# Minibinder variants against a BsuPI domain-containing protein

The target was the intracellular proteinase inhibitor BsuPI domain-containing protein from Bacillaceae.

Target sequence: MLSRRIFIVCLLFFLSGCTSNDQQSIINHHADALLTKTNELQFRFQLNDKVLLEEEAYVIKVNIHNKELALALGADEIFYGNENGQAVEVIEPEGNKDFFIYMEPIPLQKDLHVFDIENMIENQAVSIEIINNEHSVAKGYLTHFSSQL

Starting binder sequence: NPPRRMTPEDRAEFRRTRRIYKELYEKYKDKDPELYEKNRREYERFLEEAREKFIEEDVLSAA

Predicted complex (target, then binder):
Amino acid sequence: MLSRRIFIVCLLFFLSGCTSNDQQSIINHHADALLTKTNELQFRFQLNDKVLLEEEAYVIKVNIHNKELALALGADEIFYGNENGQAVEVIEPEGNKDFFIYMEPIPLQKDLHVFDIENMIENQAVSIEIINNEHSVAKGYLTHFSSQL
Amino acid sequence: NPPRRMTPEDRAEFRRTRRIYKELYEKYKDKDPELYEKNRREYERFLEEAREKFIEEDVLSAA
């Protein structure tokens, strides 16, 4: 009886530990997707400068939670910043507070209507996760959509 | 004439007009092919006119 209660408490502690890194979420008011004039989807977001340590290596994982959007992008997981991943542009603003991260645009392999893409983004179809040494250090959803189309 | 900046009133009008096109898209996309295509062409013309009238940065931020 006593050992069962101790085991349950330890299990809850481990589960709490697994969720604690969500407090380092991407700053939402600059987390968006842009549909370009050439029918590409570009993911962009801003990070607090406390998330990234200067001497550490980071990988960005983009998860696509909508099946139609994943088919159009050609994947449901997209990696940036690793050896075989897509390119990332990092812009450090004056004052050194936050980083702007612009990912390489990805061509859509099928036509999706701009308003359908907007609805998908507004319904959390895309999430971004920052990974260091296989550990998630930040994550969040894109919440805004802009279109050149 | 070169493109100009959007005033707050221009931005509000742009967003209101865009919302009307989105509502019409949702209403007709699976129901009326002629109205769907008409709405699509009119929306494309609306964007082209906006890009000629306003700087691209403002059109993007309003969309």
């Amino acid at each position: 009886m006593l050992s069962r209660r101790i085991f349950i408490v330890c299990l809850l502690f481990f589960l709490s530990g697994c969720t604690s890194n969500d407090q380092q979420s991407i700053i939402n008011h600059h987390a968006d997707a842009l549909l370009t004039k050439t029918n590409e989807l570009q993911f962009r977001f801003q990070l607090n400068d406390k998330v990234l340590l200067e001497e550490e290596a980071y990988v960005i994982k983009v998860n696509i939670h909508n099946k139609e959007l994943a088919l159009a992008l050609g994947a449901d997981e997209i990696f940036y910043g690793n050896e075989n991943g897509q390119a990332v542009e990092v812009i450090e603003p004056e004052g050194n507070k936050d980083f702007f991260i612009y990912m390489e645009p990805i061509p859509l392999q099928k036509d999706l209507h701009v308003f359908d893409i907007e609805n998908m983004i507004e319904n959390q179809a895309v999430s971004i996760e920052i990974i260091n040494n296989e550990h998630s250090v930040a994550k969040g959803y894109l919440t805004h959509f802009s279109s050149q189309l | 004439n070169p493109p100009r900046r959007m005033t707050p009133e221009d931005r509000a009008e742009f967003r209101r007009t865009r919302r009307i096109y989105k509502e019409l898209y949702e209403k007709y996309k699976d129901k009326d092919p002629e109205l769907y295509e008409k709405n699509r062409r009119e929306y494309e013309r609306f964007l082209e006119e906006a890009r000629e009238k306003f700087i691209e940065e403002d059109v993007l931020s309003a969309a």

All structures and effects described here were computed, and none was confirmed by experiment.

1. The first candidate made Tyr25Ser + Ala63Gln in the starting binder, the initial template. Tyr25, in helix 1, had rested against target His113, Phe115 and Asp116, hydrogen bonding to the last, while terminal Ala63 had grazed target Phe145 and Ser147. The modelled interface improved, and this became the template. Ser25 touched only Phe115 and Gln63 brushed target His144, but binder Lys29 and Tyr36 gained contacts with Asp116, and binder Arg40 with His113. The smaller serine may have let these neighbours approach, though it was never tested alone.

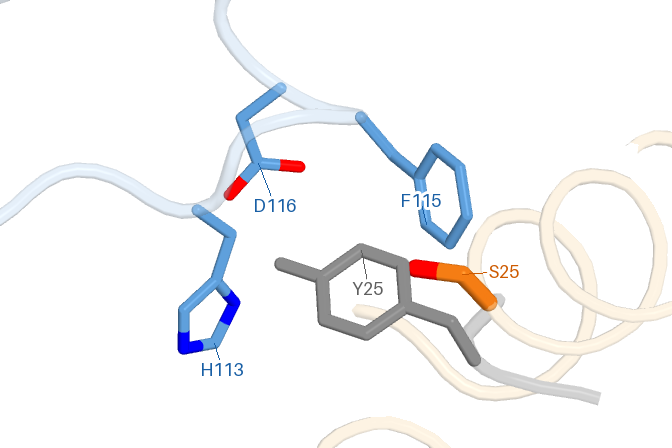
Tyr25Ser, with the old side chain in gray, the new one in orange, and target His113, Phe115 and Asp116 in blue. These views use one predicted model apiece and draw its polar contacts as dashes; the text counts only contacts that most of the models share.

2. Lys29Met replaced a loop lysine that lay against target Asp116 and formed a salt bridge with it. The change was predicted to diminish binding and was dropped. Methionine hardly reached Asp116, suggesting that this position needed a positive charge.

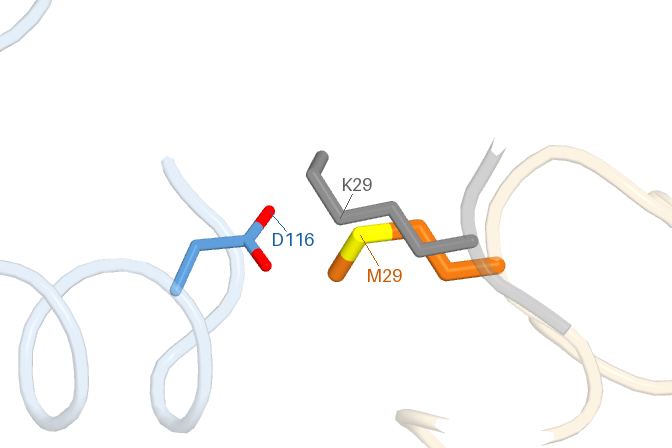
Lys29Met beside target Asp116.

3. Phe14Leu + Arg18His + Glu26Asn altered helix 1. Phe14 had no lasting target contact, Arg18 met target Phe115 and paired with Glu118, and Glu26 touched and hydrogen bonded to target Asn119. The modelled interaction got weaker, so the template stayed. Leu14 remained out of contact and Asn26 kept the hydrogen bond, but His18 offered only a hydrogen bond to Glu118. Losing charge and packing there was a plausible cause.

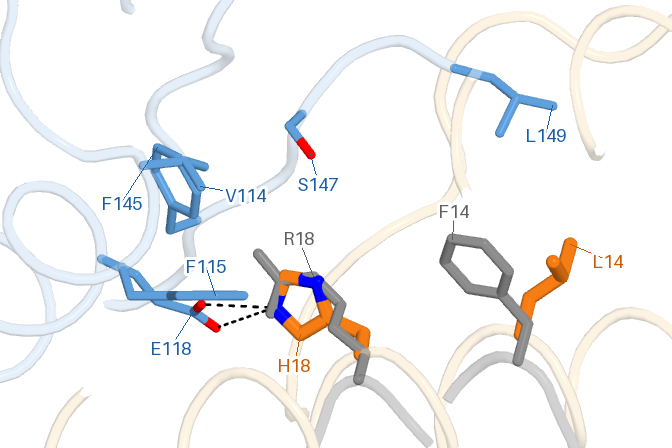
Arg18His and Phe14Leu, with target residues including Phe115 and Glu118.

4. Arg18Lys alone exchanged the arginine that contacted target Phe115 and Glu118. It was predicted to be advantageous and was carried forward. Lysine kept both the packing and the salt bridge. Binder Leu60 gained contact with target Ser146, while binder Lys22 and Lys29 lost some packing, so the contacts gave no clear explanation.

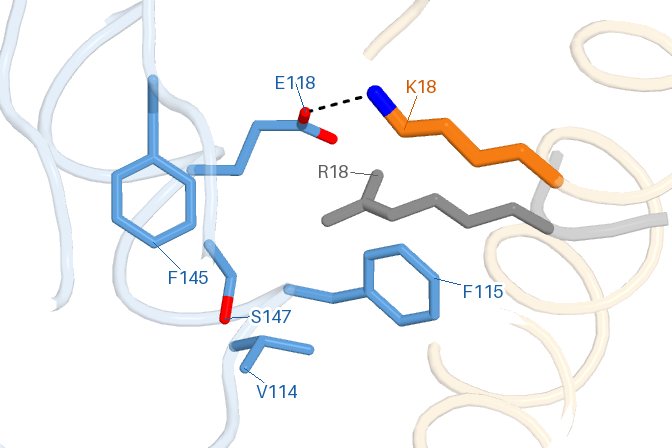
Arg18Lys, with target residues including Val114, Phe115 and Glu118.

5. Gln63Ala reverted the last residue, which in this template lay against target Ser146 and hydrogen bonded to the Ser147 backbone. The modelled interface deteriorated sharply, and glutamine stayed. Alanine only skimmed target Glu118 and Phe145, and binder Leu60 lost target Leu34 and Ser146. Glutamine apparently secured the binder's tail to this strand, and may have contributed to the first candidate's gain.

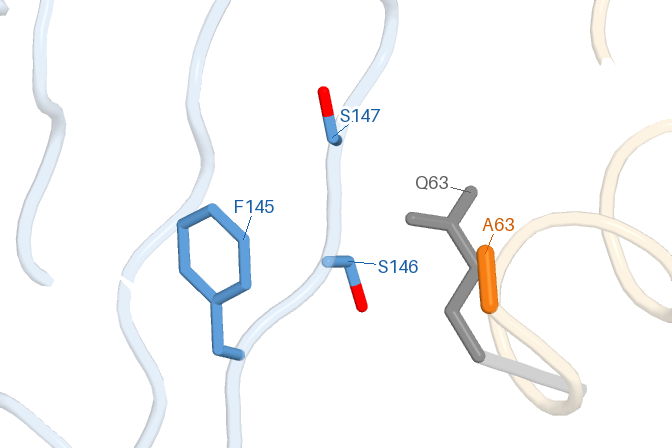
Gln63Ala beside target Phe145, Ser146 and Ser147.

6. Tyr36Val replaced a helix 2 tyrosine that leaned on target His113 and hydrogen bonded to Asp116. This was predicted to be severely damaging and was rejected. No reliable binding pose emerged, perhaps because valine lacked both the reach and the hydroxyl for those contacts.

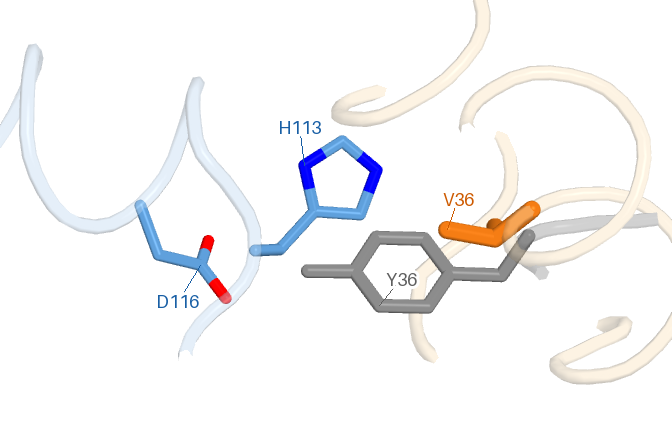
Tyr36Val overlaid on the template's pose, with target His113 and Asp116.

7. Tyr21Gly + Lys22Val changed two helix 1 residues that touched target Phe115. Lys22 also formed salt bridges with target Glu118 and Glu122 and a hydrogen bond with Asn119. The modelled interaction got much weaker, and the template was kept. The binder could not be placed with confidence. Lost packing, lost charge and glycine's tendency to loosen helices could each have contributed.

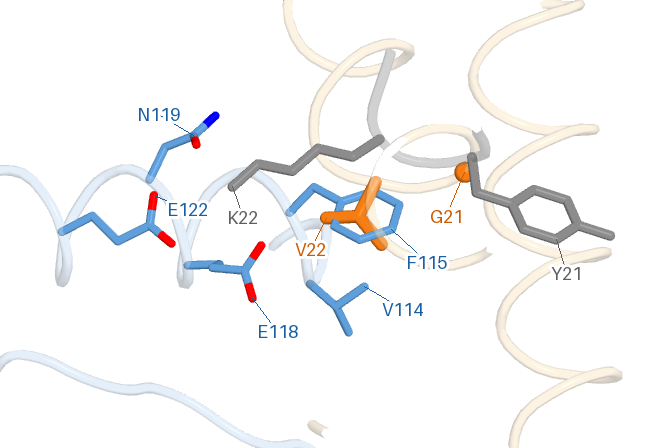
Tyr21Gly and Lys22Val overlaid on the template's pose, with target Val114, Phe115, Glu118, Asn119 and Glu122.

8. Lys22Asn changed only that lysine, the partner of target Phe115, Glu118, Asn119 and Glu122. It was predicted to diminish binding greatly and was discarded. The pose was again uncertain. A short, neutral side chain presumably could not both cover the ring and pair with the two glutamates.

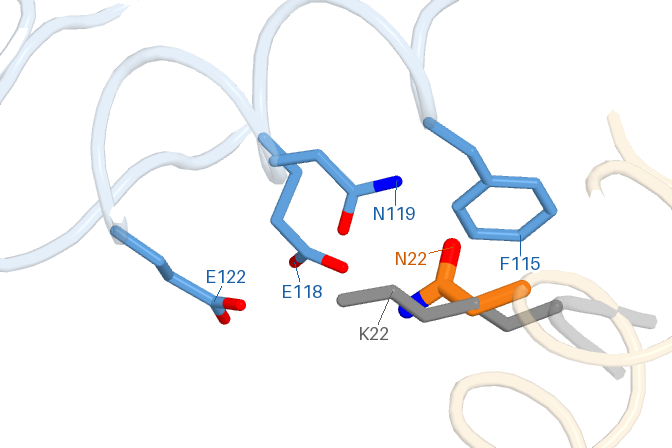
Lys22Asn overlaid on the template's pose, with target Phe115, Glu118, Asn119 and Glu122.

9. Ser25His + Lys29Arg + Arg51Tyr involved two patches of the target. Ser25 had touched target Phe115, Lys29 had paired with Asp116, and Arg51, in helix 2, had hydrogen bonded to the target backbone at Gln148 and Leu149. Together the changes were predicted to boost binding, and all entered the template. His25 packed against His113 and Phe115 and hydrogen bonded to His113 and Asp116, while Arg29 kept the salt bridge. Tyr51 lay against Gln148 and hydrogen bonded to the backbone of target Ser147, which binder Leu47 now also touched. The two polar rings may have helped by combining packing with hydrogen bonding, but no change was isolated.

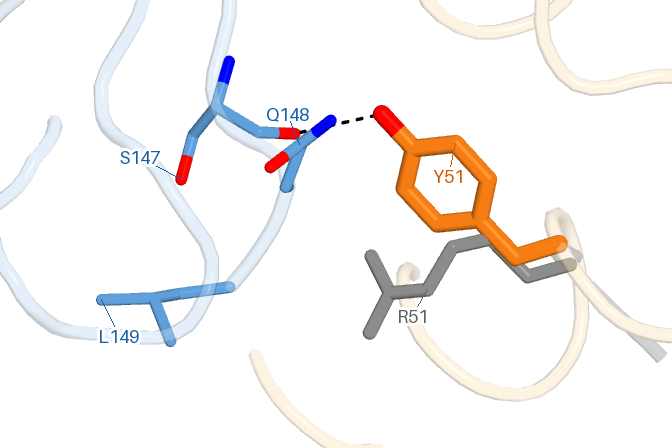
Arg51Tyr beside target Ser147, Gln148 and Leu149.

10. Tyr21Leu + Arg40Met replaced a ring resting on target Phe115 and a helix 2 arginine that paired with target Asp111 and touched His113. The modelled interface deteriorated badly, and neither change was kept. With no dependable pose, the cause could have been the lost ring, the lost charge or both.

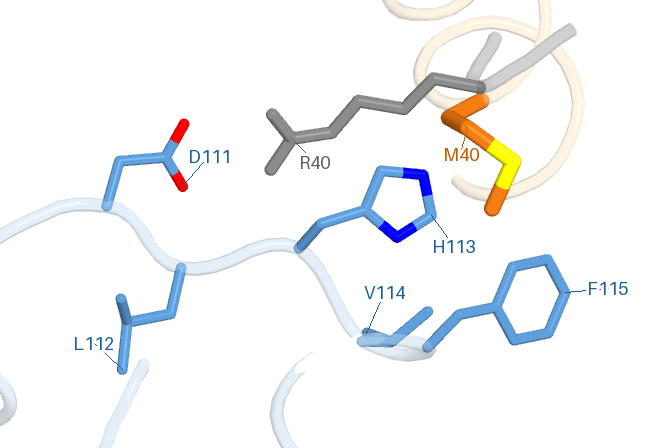
Arg40Met overlaid on the template's pose, with target residues including Asp111 and His113.

11. Glu56Asn shortened a helix 3 residue that hydrogen bonded to target Gln148. It was predicted to be tolerated, with about the same result as the template, which stayed. Asn56 made no lasting contact, so that bond probably mattered little.

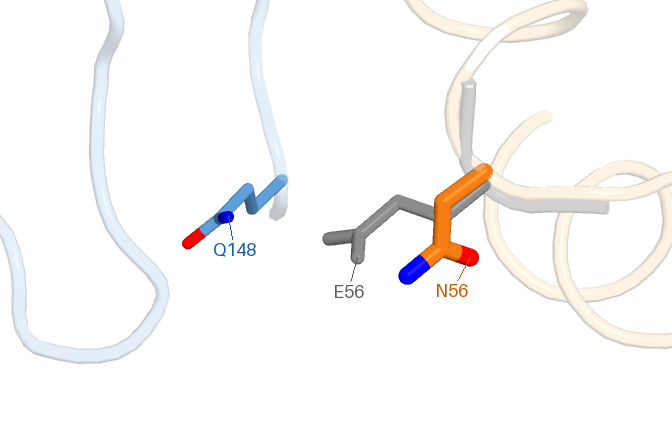
Glu56Asn beside target Gln148.

12. Arg29Tyr put a ring in place of the loop's salt bridge partner for target Asp116. The modelled interaction got far weaker, and arginine was retained. No trustworthy pose was found. As with methionine earlier, the missing positive charge was a likely cause.

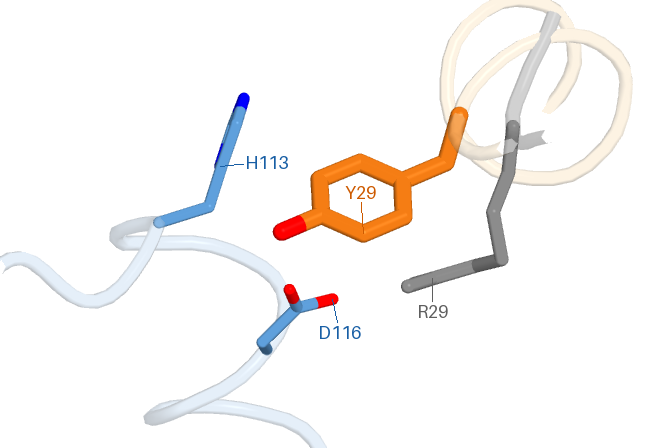
Arg29Tyr overlaid on the template's pose, with target His113 and Asp116.

13. Gln63Arg replaced the terminal glutamine that contacted target Ser146 and the Ser147 backbone. Predicted to be highly damaging, it was set aside. Arginine hydrogen bonded to the Ser147 and Leu149 backbones but packed against Leu149 instead of Ser146. Farther away, binder His25 and Tyr36 each lost a contact with target His113, and binder Arg40 lost its bridge to Asp111. The new tail contacts may have shifted the whole binder.

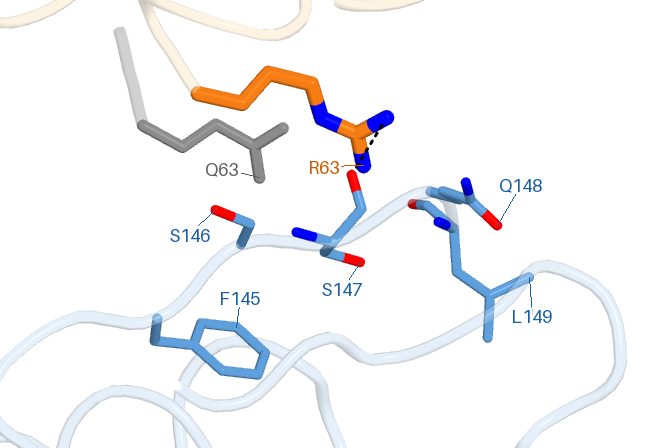
Gln63Arg beside target residues Phe145 through Leu149.

14. Lys18Arg + Arg40Leu + Leu60Pro made a change in each helix. Lys18 had contacted target Phe115 and Glu118, Arg40 target Asp111 and His113, and Leu60 target Ser146. The set was predicted to diminish binding severely and was not adopted. The binder had no credible placement. Arginine at 18 had already fared worse than lysine, leucine removed a charge, and proline could have disrupted helix 3, but their shares were unknown.

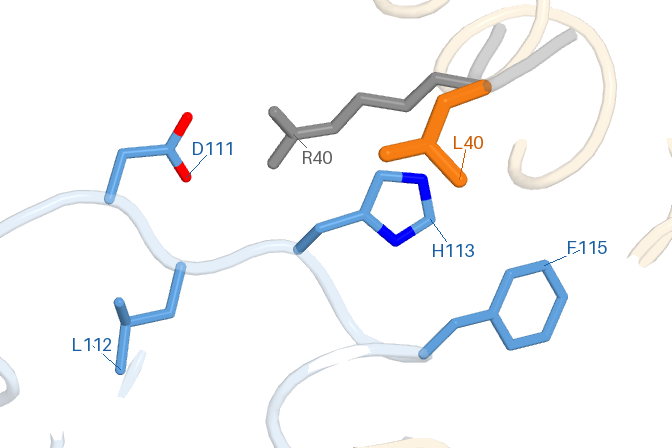
Arg40Leu overlaid on the template's pose, with target Asp111, Leu112, His113 and Phe115.

15. Lys18Glu + Glu26Ile + Tyr51Arg replaced the lysine paired with target Glu118, a glutamate bonded to target Asn119 but close to the like-charged Asp116, and the tyrosine on target Ser147 and Gln148. The modelled interface deteriorated greatly, leaving the template in place. Glu18 scarcely met target Phe115, Ile26 lost contact, and Arg51 engaged only Gln148. Binder Lys22 also lost its bonds to Asn119 and Glu122. Repulsion between binder Glu18 and target Glu118 was one likely contributor.

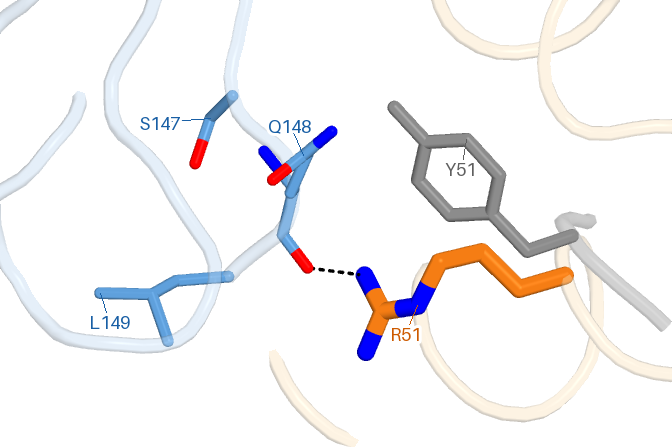
Tyr51Arg beside target Ser147, Gln148 and Leu149.

16. Asn1Arg + Glu37Arg + Gln63Ala changed two residues without stable target contacts, at the N terminus and in helix 2, along with the glutamine on target Ser146 and Ser147. The modelled interaction got weaker, and the candidate was dropped. Neither arginine engaged the target, Ala63 only brushed it, and binder Leu47 and Leu60 lost Ser147 and Ser146, respectively. The earlier single reversion pointed to alanine as the probable cause.

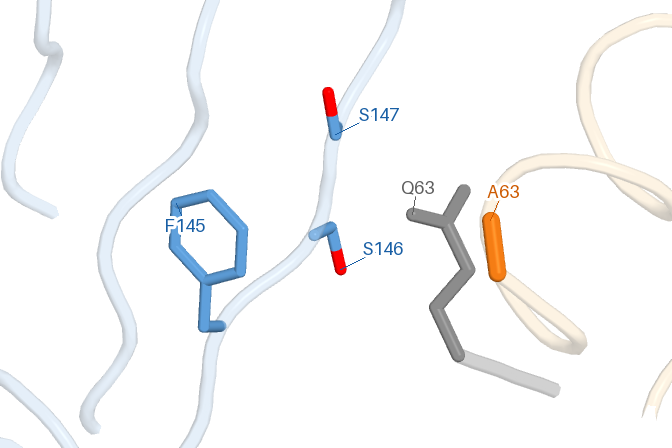
Gln63Ala with target Phe145, Ser146 and Ser147.

17. Arg40Lys + Leu47Met + Gln63Phe altered helix 2 and the tail. Arg40 had contacted target Asp111 and His113, Leu47 target Ser147 and Leu149, and Gln63 target Ser146 and Ser147. The combination was predicted to be tolerated, with little net change, and the template stayed. Lys40 kept only His113 and Met47 only Leu149. Phe63 spread across target Phe145, Ser146 and Ser147, and binder Tyr43 gained a hydrogen bond to the Leu149 backbone. These gains may have offset the losses.

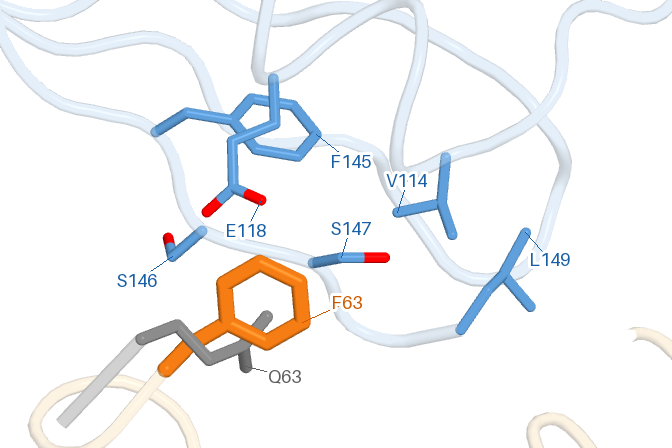
Gln63Phe, with target residues including Phe145, Ser146 and Ser147.

The best design overall was candidate 9, which differed from the start by Arg18Lys + Tyr25His + Lys29Arg + Arg51Tyr + Ala63Gln. Its modelled interaction was far stronger than the starting binder's, and its interface was predicted with confidence.

Final binder sequence: NPPRRMTPEDRAEFRRTKRIYKELHEKYRDKDPELYEKNRREYERFLEEAYEKFIEEDVLSAQ

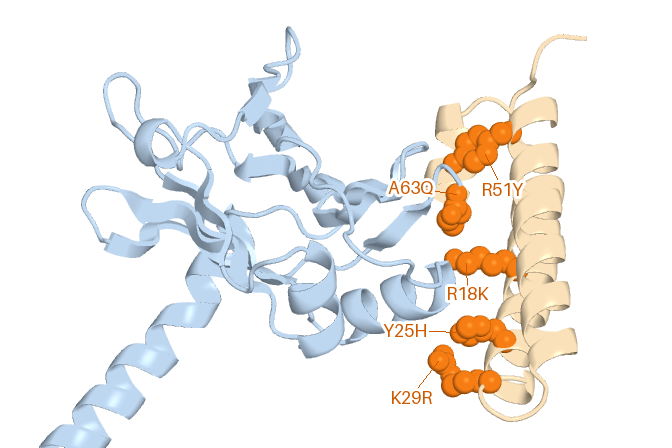
The final complex, with the target in pale blue, the binder in pale orange and side chains that differ from the start as orange spheres.

The predictions favored a binder that surrounded target Phe115 and His113 with rings and met the nearby acidic residues with positive charges. Binder Tyr21 and Tyr43 lay against Phe115, Tyr36 against His113, and His25 against both. The favored charges were binder Lys18 facing target Glu118, Lys22 facing Glu118 and Glu122, and lysine or arginine at 29 facing Asp116. Binder position 40 accepted either basic residue, although it was only varied alongside other changes.

At the target's C-terminal end, the predictions favored a binder residue at 63 that packed against Ser146: glutamine, or phenylalanine in the one combination tried. Binder Leu47, Tyr51 and Leu60 added contacts there, while the hydrogen bond from Glu56 appeared dispensable. The clearest changes to avoid were neutral residues at 22 or 29, valine at 36, and alanine or arginine at 63. Combined changes also argued, less directly, against an acid at 18, losing the ring at 21, a hydrophobic residue at 40 and proline at 60.